Our target was a DUF1508 domain-containing protein. Its site was a surface of strands and neighboring loops, where hydrophobic patches lay among charged side chains, and we approached it with a helical minibinder of 69 residues.

Here is the target: MSGCYEISKAKDDQFRFVLKAGNGEIILTSELYKAKASAQTGISSVQKNSLDDSKFDRLEAKNGKAYFNLKAANHQIIGTSQMYASVASRDNGIESVKKNGPTENIKDLTHVES

And here is the starting binder: MSKREREELRHEGIALIMAMAEENGLGKYIADVVDSFKIMFKKMSNNVTYDEVVALDKQIIADQIKELQ

Computed backbone of the complex, before any changes:
């Protein structure tokens, strides 16, 4: 099953999206955007760049855990992963982003009351 | 510190708070705590330290837990 993007209204009248895997796990979180259209463009950038292994920046945190960033062609970071307990788990997370990133399944939560 | 160095700390802080949220059973609130971090980090000094980033993450998680009680 493919994952989905969820675009939501964040704090301070800003917008953000997350990419979820098919199991509902957030595998990538975006920047904050002042306009919804900018967040939508960010989703398109992830859809495009997630297919390209060279766009993933593989990191090890100071606490010994691993994570990654996804970059656009201009080297801007367009998404950040969670931390993983191991490099192997982080690399599986990258494969999950590659599998789920091209999805056109986008949930617009900007109109949902909680 | 350079803009690059500050950005690297910011992204490490984002990854860290997501892990802290999972560890504390706050999976439904991951996006919310990340939002809070991004907003509050912007207000920190230009010479932010790793320890200050960790402290901010911990404070946001603690506040989230308190809000749910």
């Amino acid at each position: 099953m493919s994952g989905c993007y969820e675009i939501s209204k964040a704090k301070d009248d800003q917008f953000r999206f997350v990419l979820k895997a098919g199991n509902g796990e957030i595998i990538l979180t975006s920047e904050l955007y002042k306009a919804k259209a900018s967040a939508q463009t960010g989703i398109s950038s992830v859809q495009k760049n997630s297919l390209d292994d060279s766009k993933f920046d593989r990191l090890e945190a100071k606490n010994g855990k691993a994570y990654f960033n996804l970059k656009a062609a201009n080297h801007q970071i367009i998404g950040t992963s969670q931390m993983y307990a191991s490099v192997a788990s982080r690399d599986n997370g990258i494969e999950s982003v590659k599998k789920n990133g091209p999805t056109e399944n986008i949930k617009d939560l900007t109109h949902v009351e909680s | 510190m350079s803009k690059r160095e500050r950005e690297e700390l910011r992204h490490e802080g984002i990854a860290l708070i997501m892990a802290m949220a999972e560890e504390n059973g706050l999976g439904k609130y991951i996006a919310d705590v990340v939002d809070s971090f991004k907003i509050m980090f912007k207000k920190m000094s230009n010479n932010v330290t790793y320890d200050e980033v960790v402290a901010l993450d911990k404070q946001i998680i603690a506040d989230q837990i308190k809000e749910l009680q």

Every structure and binding outcome you'll hear about was predicted by computer, and none was measured in an assay.

At the start, the binder's first helix lay against the target's Tyr67, Thr80 and Met83, while its second faced the target's Lys11, Arg16 and Leu32. A script chose the mutations, always in the binder, and each design was built on and compared with the best design so far.

We began with A15Q, in the first helix, where the alanine rested against the target's Tyr67 and Met83. Now, when it came to A15Q, predicted binding got worse. The glutamine hydrogen-bonded to Tyr67, but the binder's His11 and Glu12 lost their hydrogen bonds to the target. The longer side chain probably disturbed the fit of its neighbors.

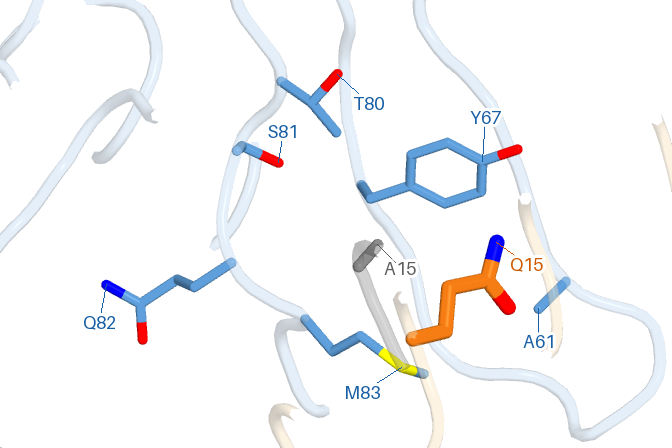
A15Q near the target's Tyr67 and Met83, with the old side chain in gray, the new one in orange and target residues in blue. Dashes in these pictures mark polar contacts in a single prediction; a bond that most other predictions lack is treated as absent in the text.

D35Q, in the second helix, replaced an aspartate that touched the target's Ala10 and formed a salt bridge with its Arg16. Modelled binding under D35Q was impaired. The glutamine still hydrogen-bonded to Arg16 and reached the target's Leu32, but a neutral amide was likely a poor substitute for a charge facing arginine.

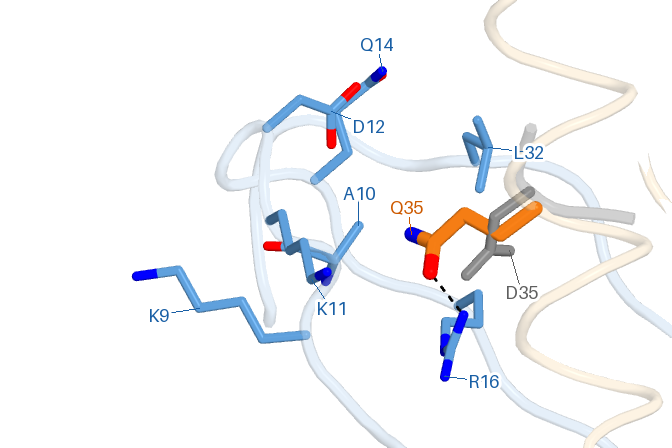
D35Q with the target's Ala10, Arg16 and Leu32.

Next door, S36D changed a serine that hydrogen-bonded to the target's Lys11. On this prediction, S36D made binding stronger. The aspartate lay against that lysine and formed a salt bridge, so the gain plausibly came from giving a positive side chain a negative partner. We carried S36D forward.

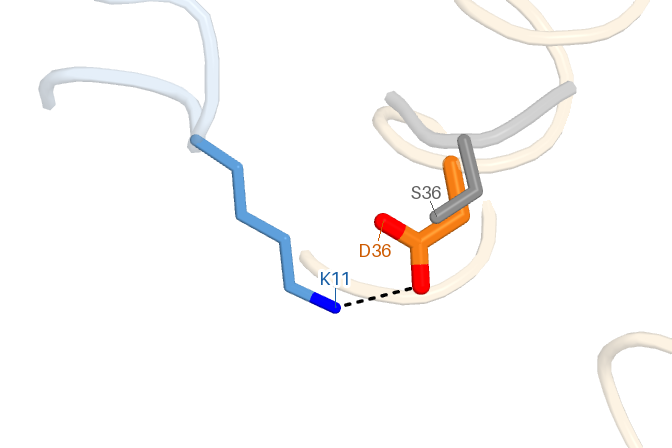
S36D beside the target's Lys11.

Then came A19V with I39V. The alanine, in the first helix, only grazed the target's Met83, and the isoleucine, in the second, leaned on the target's Asp12. Here was the takeaway for the pair: computed binding deteriorated. Val19 made fuller contact with Met83, while the shorter Val39 hardly reached Asp12 or Leu32. Lost packing may have outweighed the gain, though we couldn't separate the mutations.

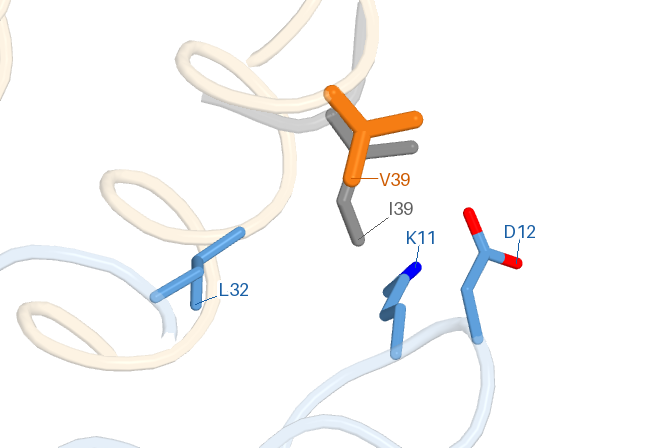
I39V with the target's Lys11, Asp12 and Leu32.

E12H replaced a first-helix glutamate that touched the target's Ala61, Lys62, Tyr67 and Met83 and hydrogen-bonded to the backbone of Lys62. When it came to E12H, predicted binding got worse. Histidine kept much of the packing but let go of Lys62, which suggested that the glutamate's hold on that loop mattered.

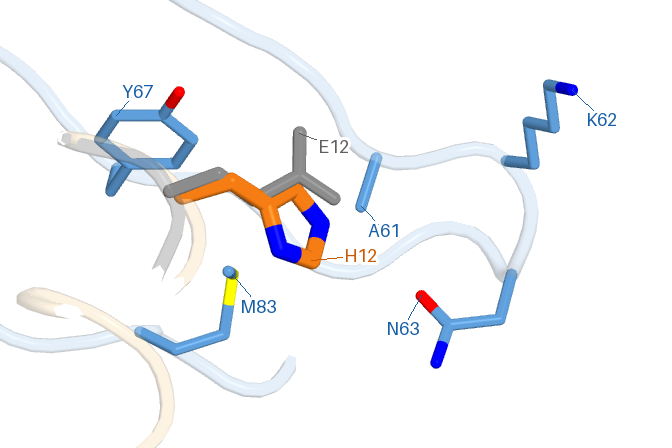
E12H among the target's Ala61, Lys62, Tyr67 and Met83.

The next design combined E8M and A15K in the first helix. Glu8 just brushed the target's Tyr67, while Ala15 nestled against Tyr67, Gln82 and Met83, with a backbone hydrogen bond to Met83. Modelled binding under this pair was severely impaired, and the binder could not be placed reliably. We had no new contacts to trust. A long, charged lysine in the alanine's snug space was a plausible cause, but Met8 may have contributed.

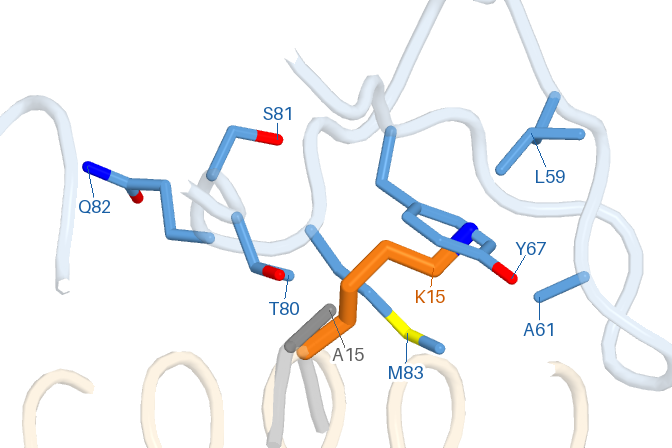
A15K, laid onto the earlier design's pose, near the target's Tyr67, Gln82 and Met83.

I17L and A31D also came together. Ile17, in the first helix, had no consistent contact with the target, and Ala31, in the second, skimmed the target's Arg16, Val18 and Ile26. On this prediction, they made binding much weaker. Leu17 stayed out of contact. Asp31 touched Arg16 but sat near the target's Glu6, and the binder's Asp32 lost its salt bridge to Arg16. Repulsion from Glu6 was one possible reason, though neither mutation was tried alone.

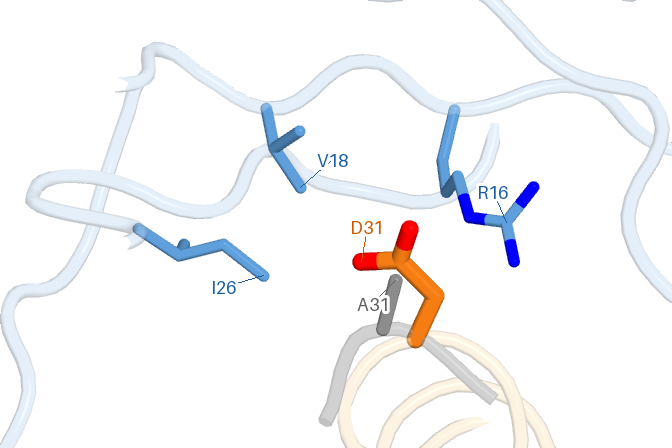
A31D with the target's Arg16, Val18 and Ile26.

E12R returned to the glutamate that held the backbone of the target's Lys62. The takeaway for E12R was that computed binding deteriorated sharply. Arginine touched only the target's Tyr67. It could not accept the glutamate's hydrogen bond, and its positive charge was probably unwelcome near a lysine.

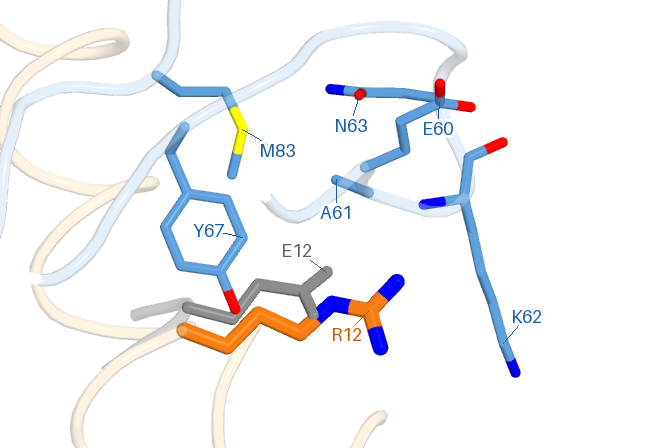
E12R near the target's Ala61, Lys62 and Tyr67.

I30L and K38R both lay in the second helix. The isoleucine touched the target's Ile26, while the lysine rested on the target's Leu32 and hydrogen-bonded to the backbone of its Ser30. Now, when it came to this pair, predicted binding got better. Leu30 still met Ile26. Arg38 kept the lysine's contacts and added a salt bridge to the target's Glu31, and the binder's Val34 settled against the target's Thr29. Arginine's broad charged tip suited bonding to both backbone and acid, but the credit belonged to the pair, and we kept both.

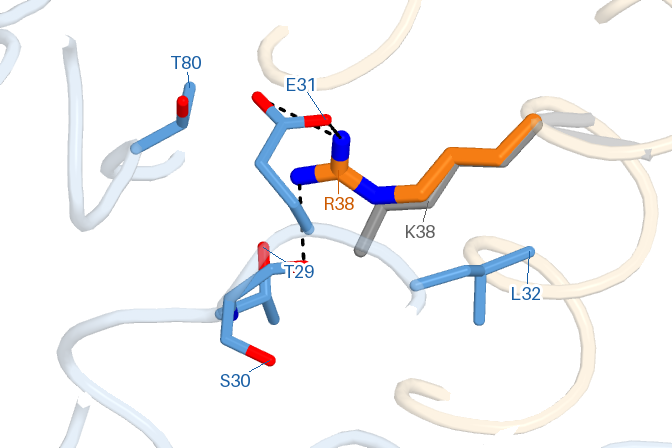
K38R with the target's Ser30, Glu31 and Leu32.

Back in the first helix, we had H11W with A15V. The histidine touched the target's Ile77 and hydrogen-bonded to its Thr80, and the alanine sat against the target's Tyr67, Gln82 and Met83. Modelled binding under these mutations was greatly impaired. Both new side chains found packing partners, but the Thr80 hydrogen bond vanished, and the binder's Glu12 came away from the target's Ala61 and Lys62. The combined bulk may have pushed the helix out of position.

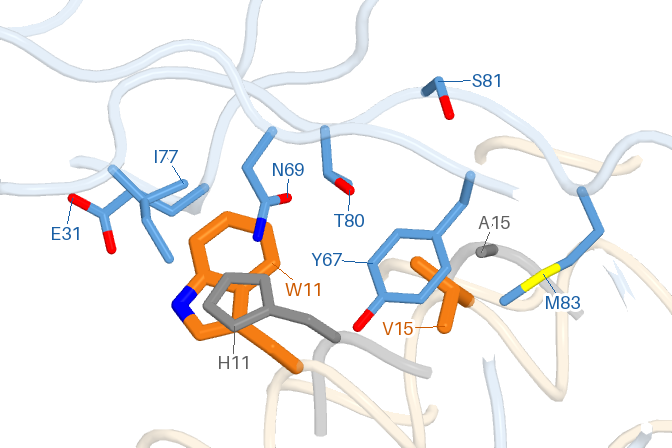
H11W and A15V near the target's Tyr67, Ile77, Thr80 and Met83.

E12Q with A15T changed the glutamate bonded to the target's Lys62 and the alanine beside its Met83. On this prediction, they made binding weaker. Gln12 preserved the backbone hydrogen bond, and Thr15 bonded to the backbone of the target's Ser81, Gln82 and Met83, so the new hydrogen bonds didn't explain the result. The lost charge or the added bulk could have been responsible.

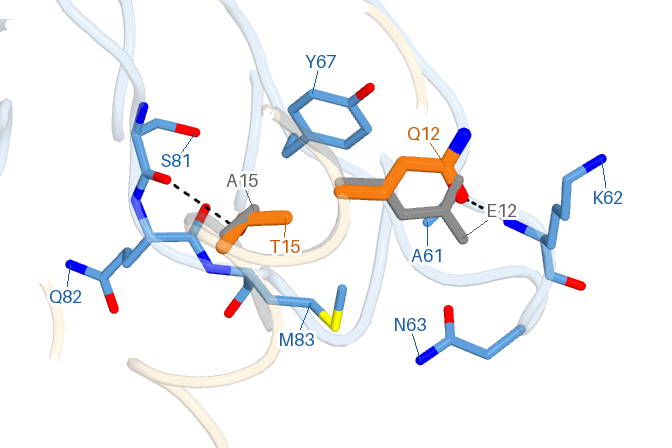
E12Q and A15T with the target's Lys62, Tyr67, Ser81, Gln82 and Met83.

A31N revisited the alanine that lightly touched the target's Arg16, Val18 and Ile26. Here was the takeaway for A31N: computed binding held roughly steady, and we didn't keep it. Asparagine leaned on Arg16, and the binder's Asp32 again lost its salt bridge. That loss alone therefore seemed unlikely to explain the earlier drop with I17L and A31D, leaving the extra charge or Leu17 as suspects.

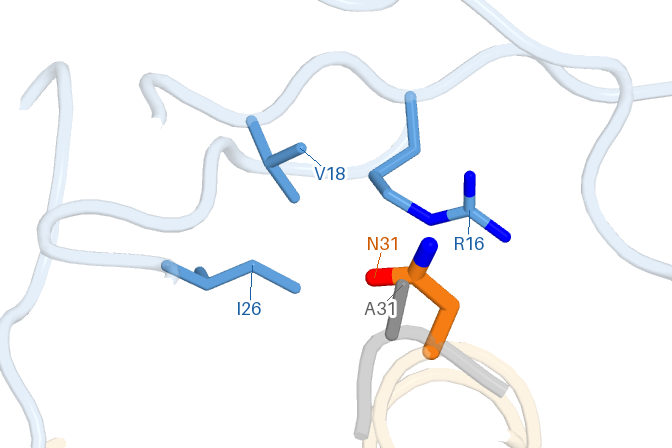
A31N with the target's Arg16, Val18 and Ile26.

A19R replaced an alanine in glancing contact with the target's Gln82 and Met83. When it came to A19R, predicted binding stayed about where it was. Arginine hydrogen-bonded to Gln82 and the backbone of Met83, but those bonds perhaps only repaid the cost of ordering a flexible side chain. The alanine stayed.

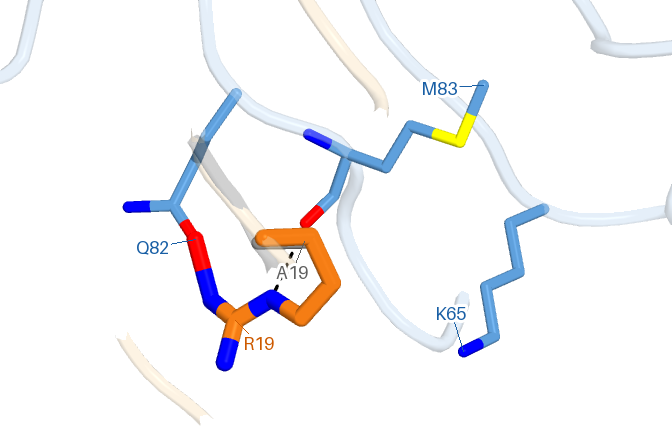
A19R near the target's Lys65, Gln82 and Met83.

Then A15V came alone, at the alanine against the target's Tyr67, Gln82 and Met83. Modelled binding under A15V was impaired. Valine still touched Tyr67 and Met83, but the backbone hydrogen bond was gone, and the binder's His11 and Ile14 lost their contacts with the target's Thr80. Every replacement tried here was larger than alanine and appeared in a poorer design, so space was probably tight.

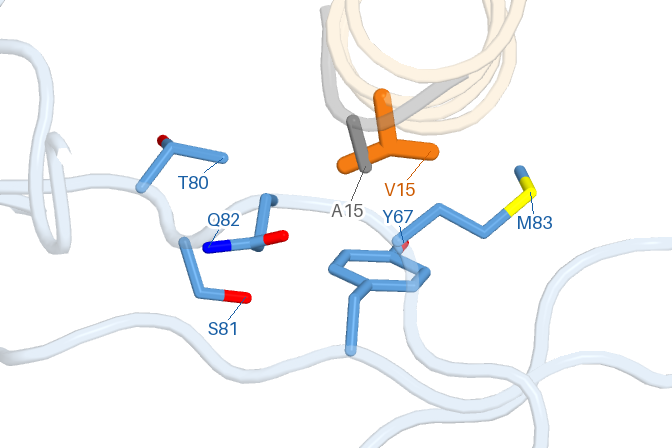
A15V with the target's Tyr67, Thr80, Gln82 and Met83.

H11S replaced the histidine that touched the target's Ile77 and hydrogen-bonded to its Thr80. On this prediction, H11S made binding stronger. Serine gave up those contacts and hydrogen-bonded to the target's Asn69, while the binder's Glu12 regained contact with Tyr67. Although some contacts with the target's Ser81 and Met83 were lost, a small polar residue may have let the helix sit more comfortably. This became the best design so far.

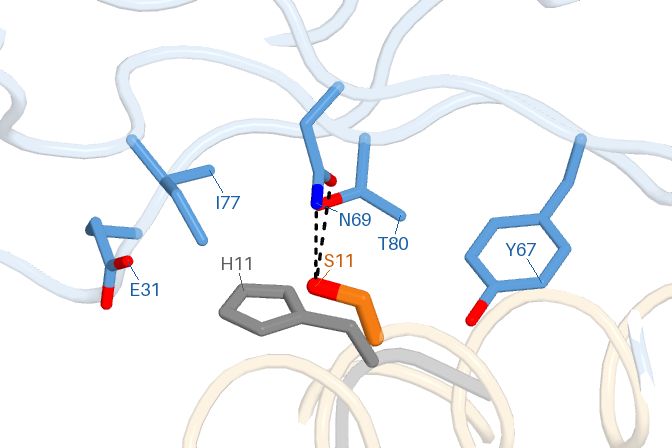
H11S with the target's Asn69, Ile77 and Thr80.

E7P changed a first-helix glutamate that scarcely reached the target's Ile77. The takeaway for E7P was that computed binding deteriorated sharply. Proline brushed Ile77 in the same way, so contacts offered no explanation. It lacks the backbone hydrogen that a helix relies on, and it likely distorted this one.

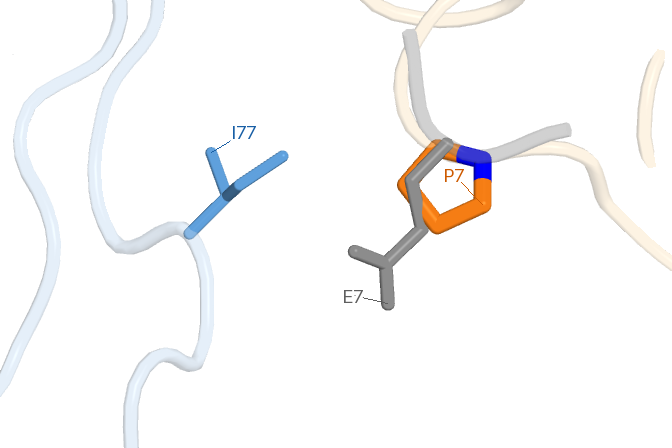
E7P beside the target's Ile77.

E12A shortened the glutamate that lay against the target's Ala61, Lys62 and Tyr67 and bonded to the Lys62 backbone. Now, when it came to E12A, predicted binding got much worse. Alanine reached only Tyr67. As with arginine, losing both Ala61 and Lys62 went with a large drop, suggesting that this position anchored the helix.

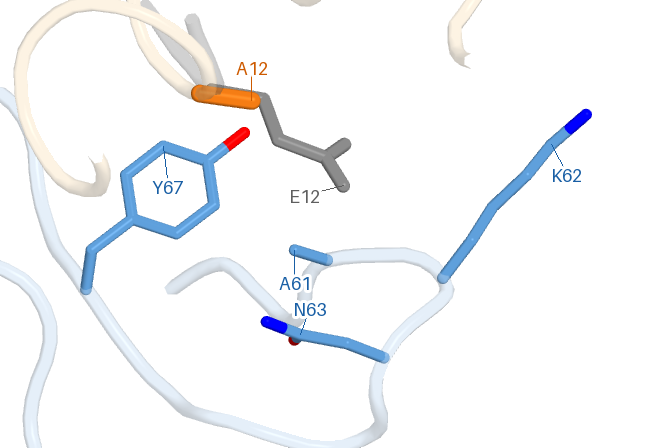
E12A near the target's Ala61, Lys62 and Tyr67.

M18I replaced a first-helix methionine that stretched between the target's Thr29 and Gln82. Modelled binding under M18I was impaired. Isoleucine kept Gln82 but lost Thr29, probably because its shorter, branched side chain couldn't span the gap.

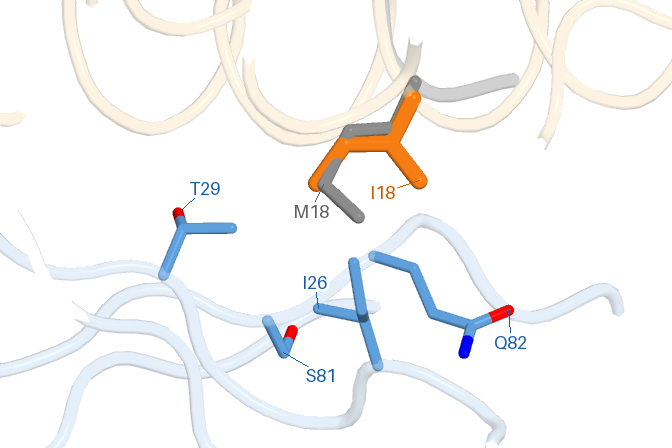
M18I with the target's Thr29 and Gln82.

The best design overall, then, carried H11S, I30L, S36D and K38R. It was predicted to bind far better than the start, with a confidently modelled interface.

Here is its sequence: MSKREREELRSEGIALIMAMAEENGLGKYLADVVDDFRIMFKKMSNNVTYDEVVALDKQIIADQIKELQ

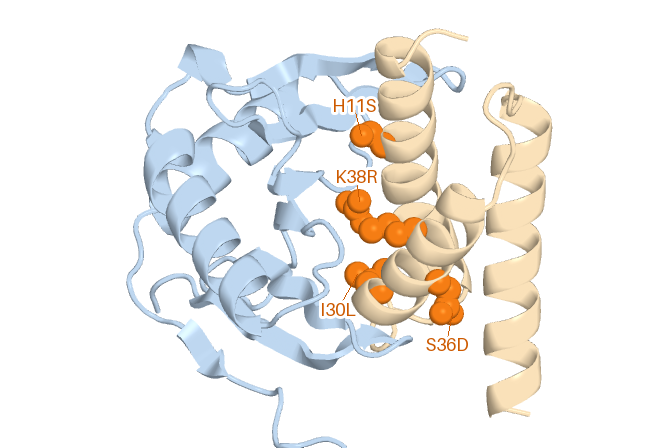
The whole final complex, with the target in pale blue, the binder in pale orange and the side chains that differ from the start as orange spheres.

So what did this target want from a binder? In the first helix, the predictions favored a small, polar serine at position 11 for the target's Asn69, glutamate at 12 for its Lys62 loop, alanine at 15 against its Tyr67 and Met83, and a long, flexible methionine at 18 reaching its Thr29 and Gln82. In the second helix, they favored matched charges: aspartates at 35 and 36 for the target's Arg16 and Lys11, and, in company with leucine at 30, arginine at 38 for its Glu31.

They argued against extra bulk at binder position 15, giving up the acids at 12 or 35, and proline at 7. Less certainly, since these came in pairs, they disfavored tryptophan at 11, an acid at 31 and a shorter side chain at 39. Throughout, a new hydrogen bond was no guarantee of better predicted binding, and was best judged alongside what the neighboring residues lost.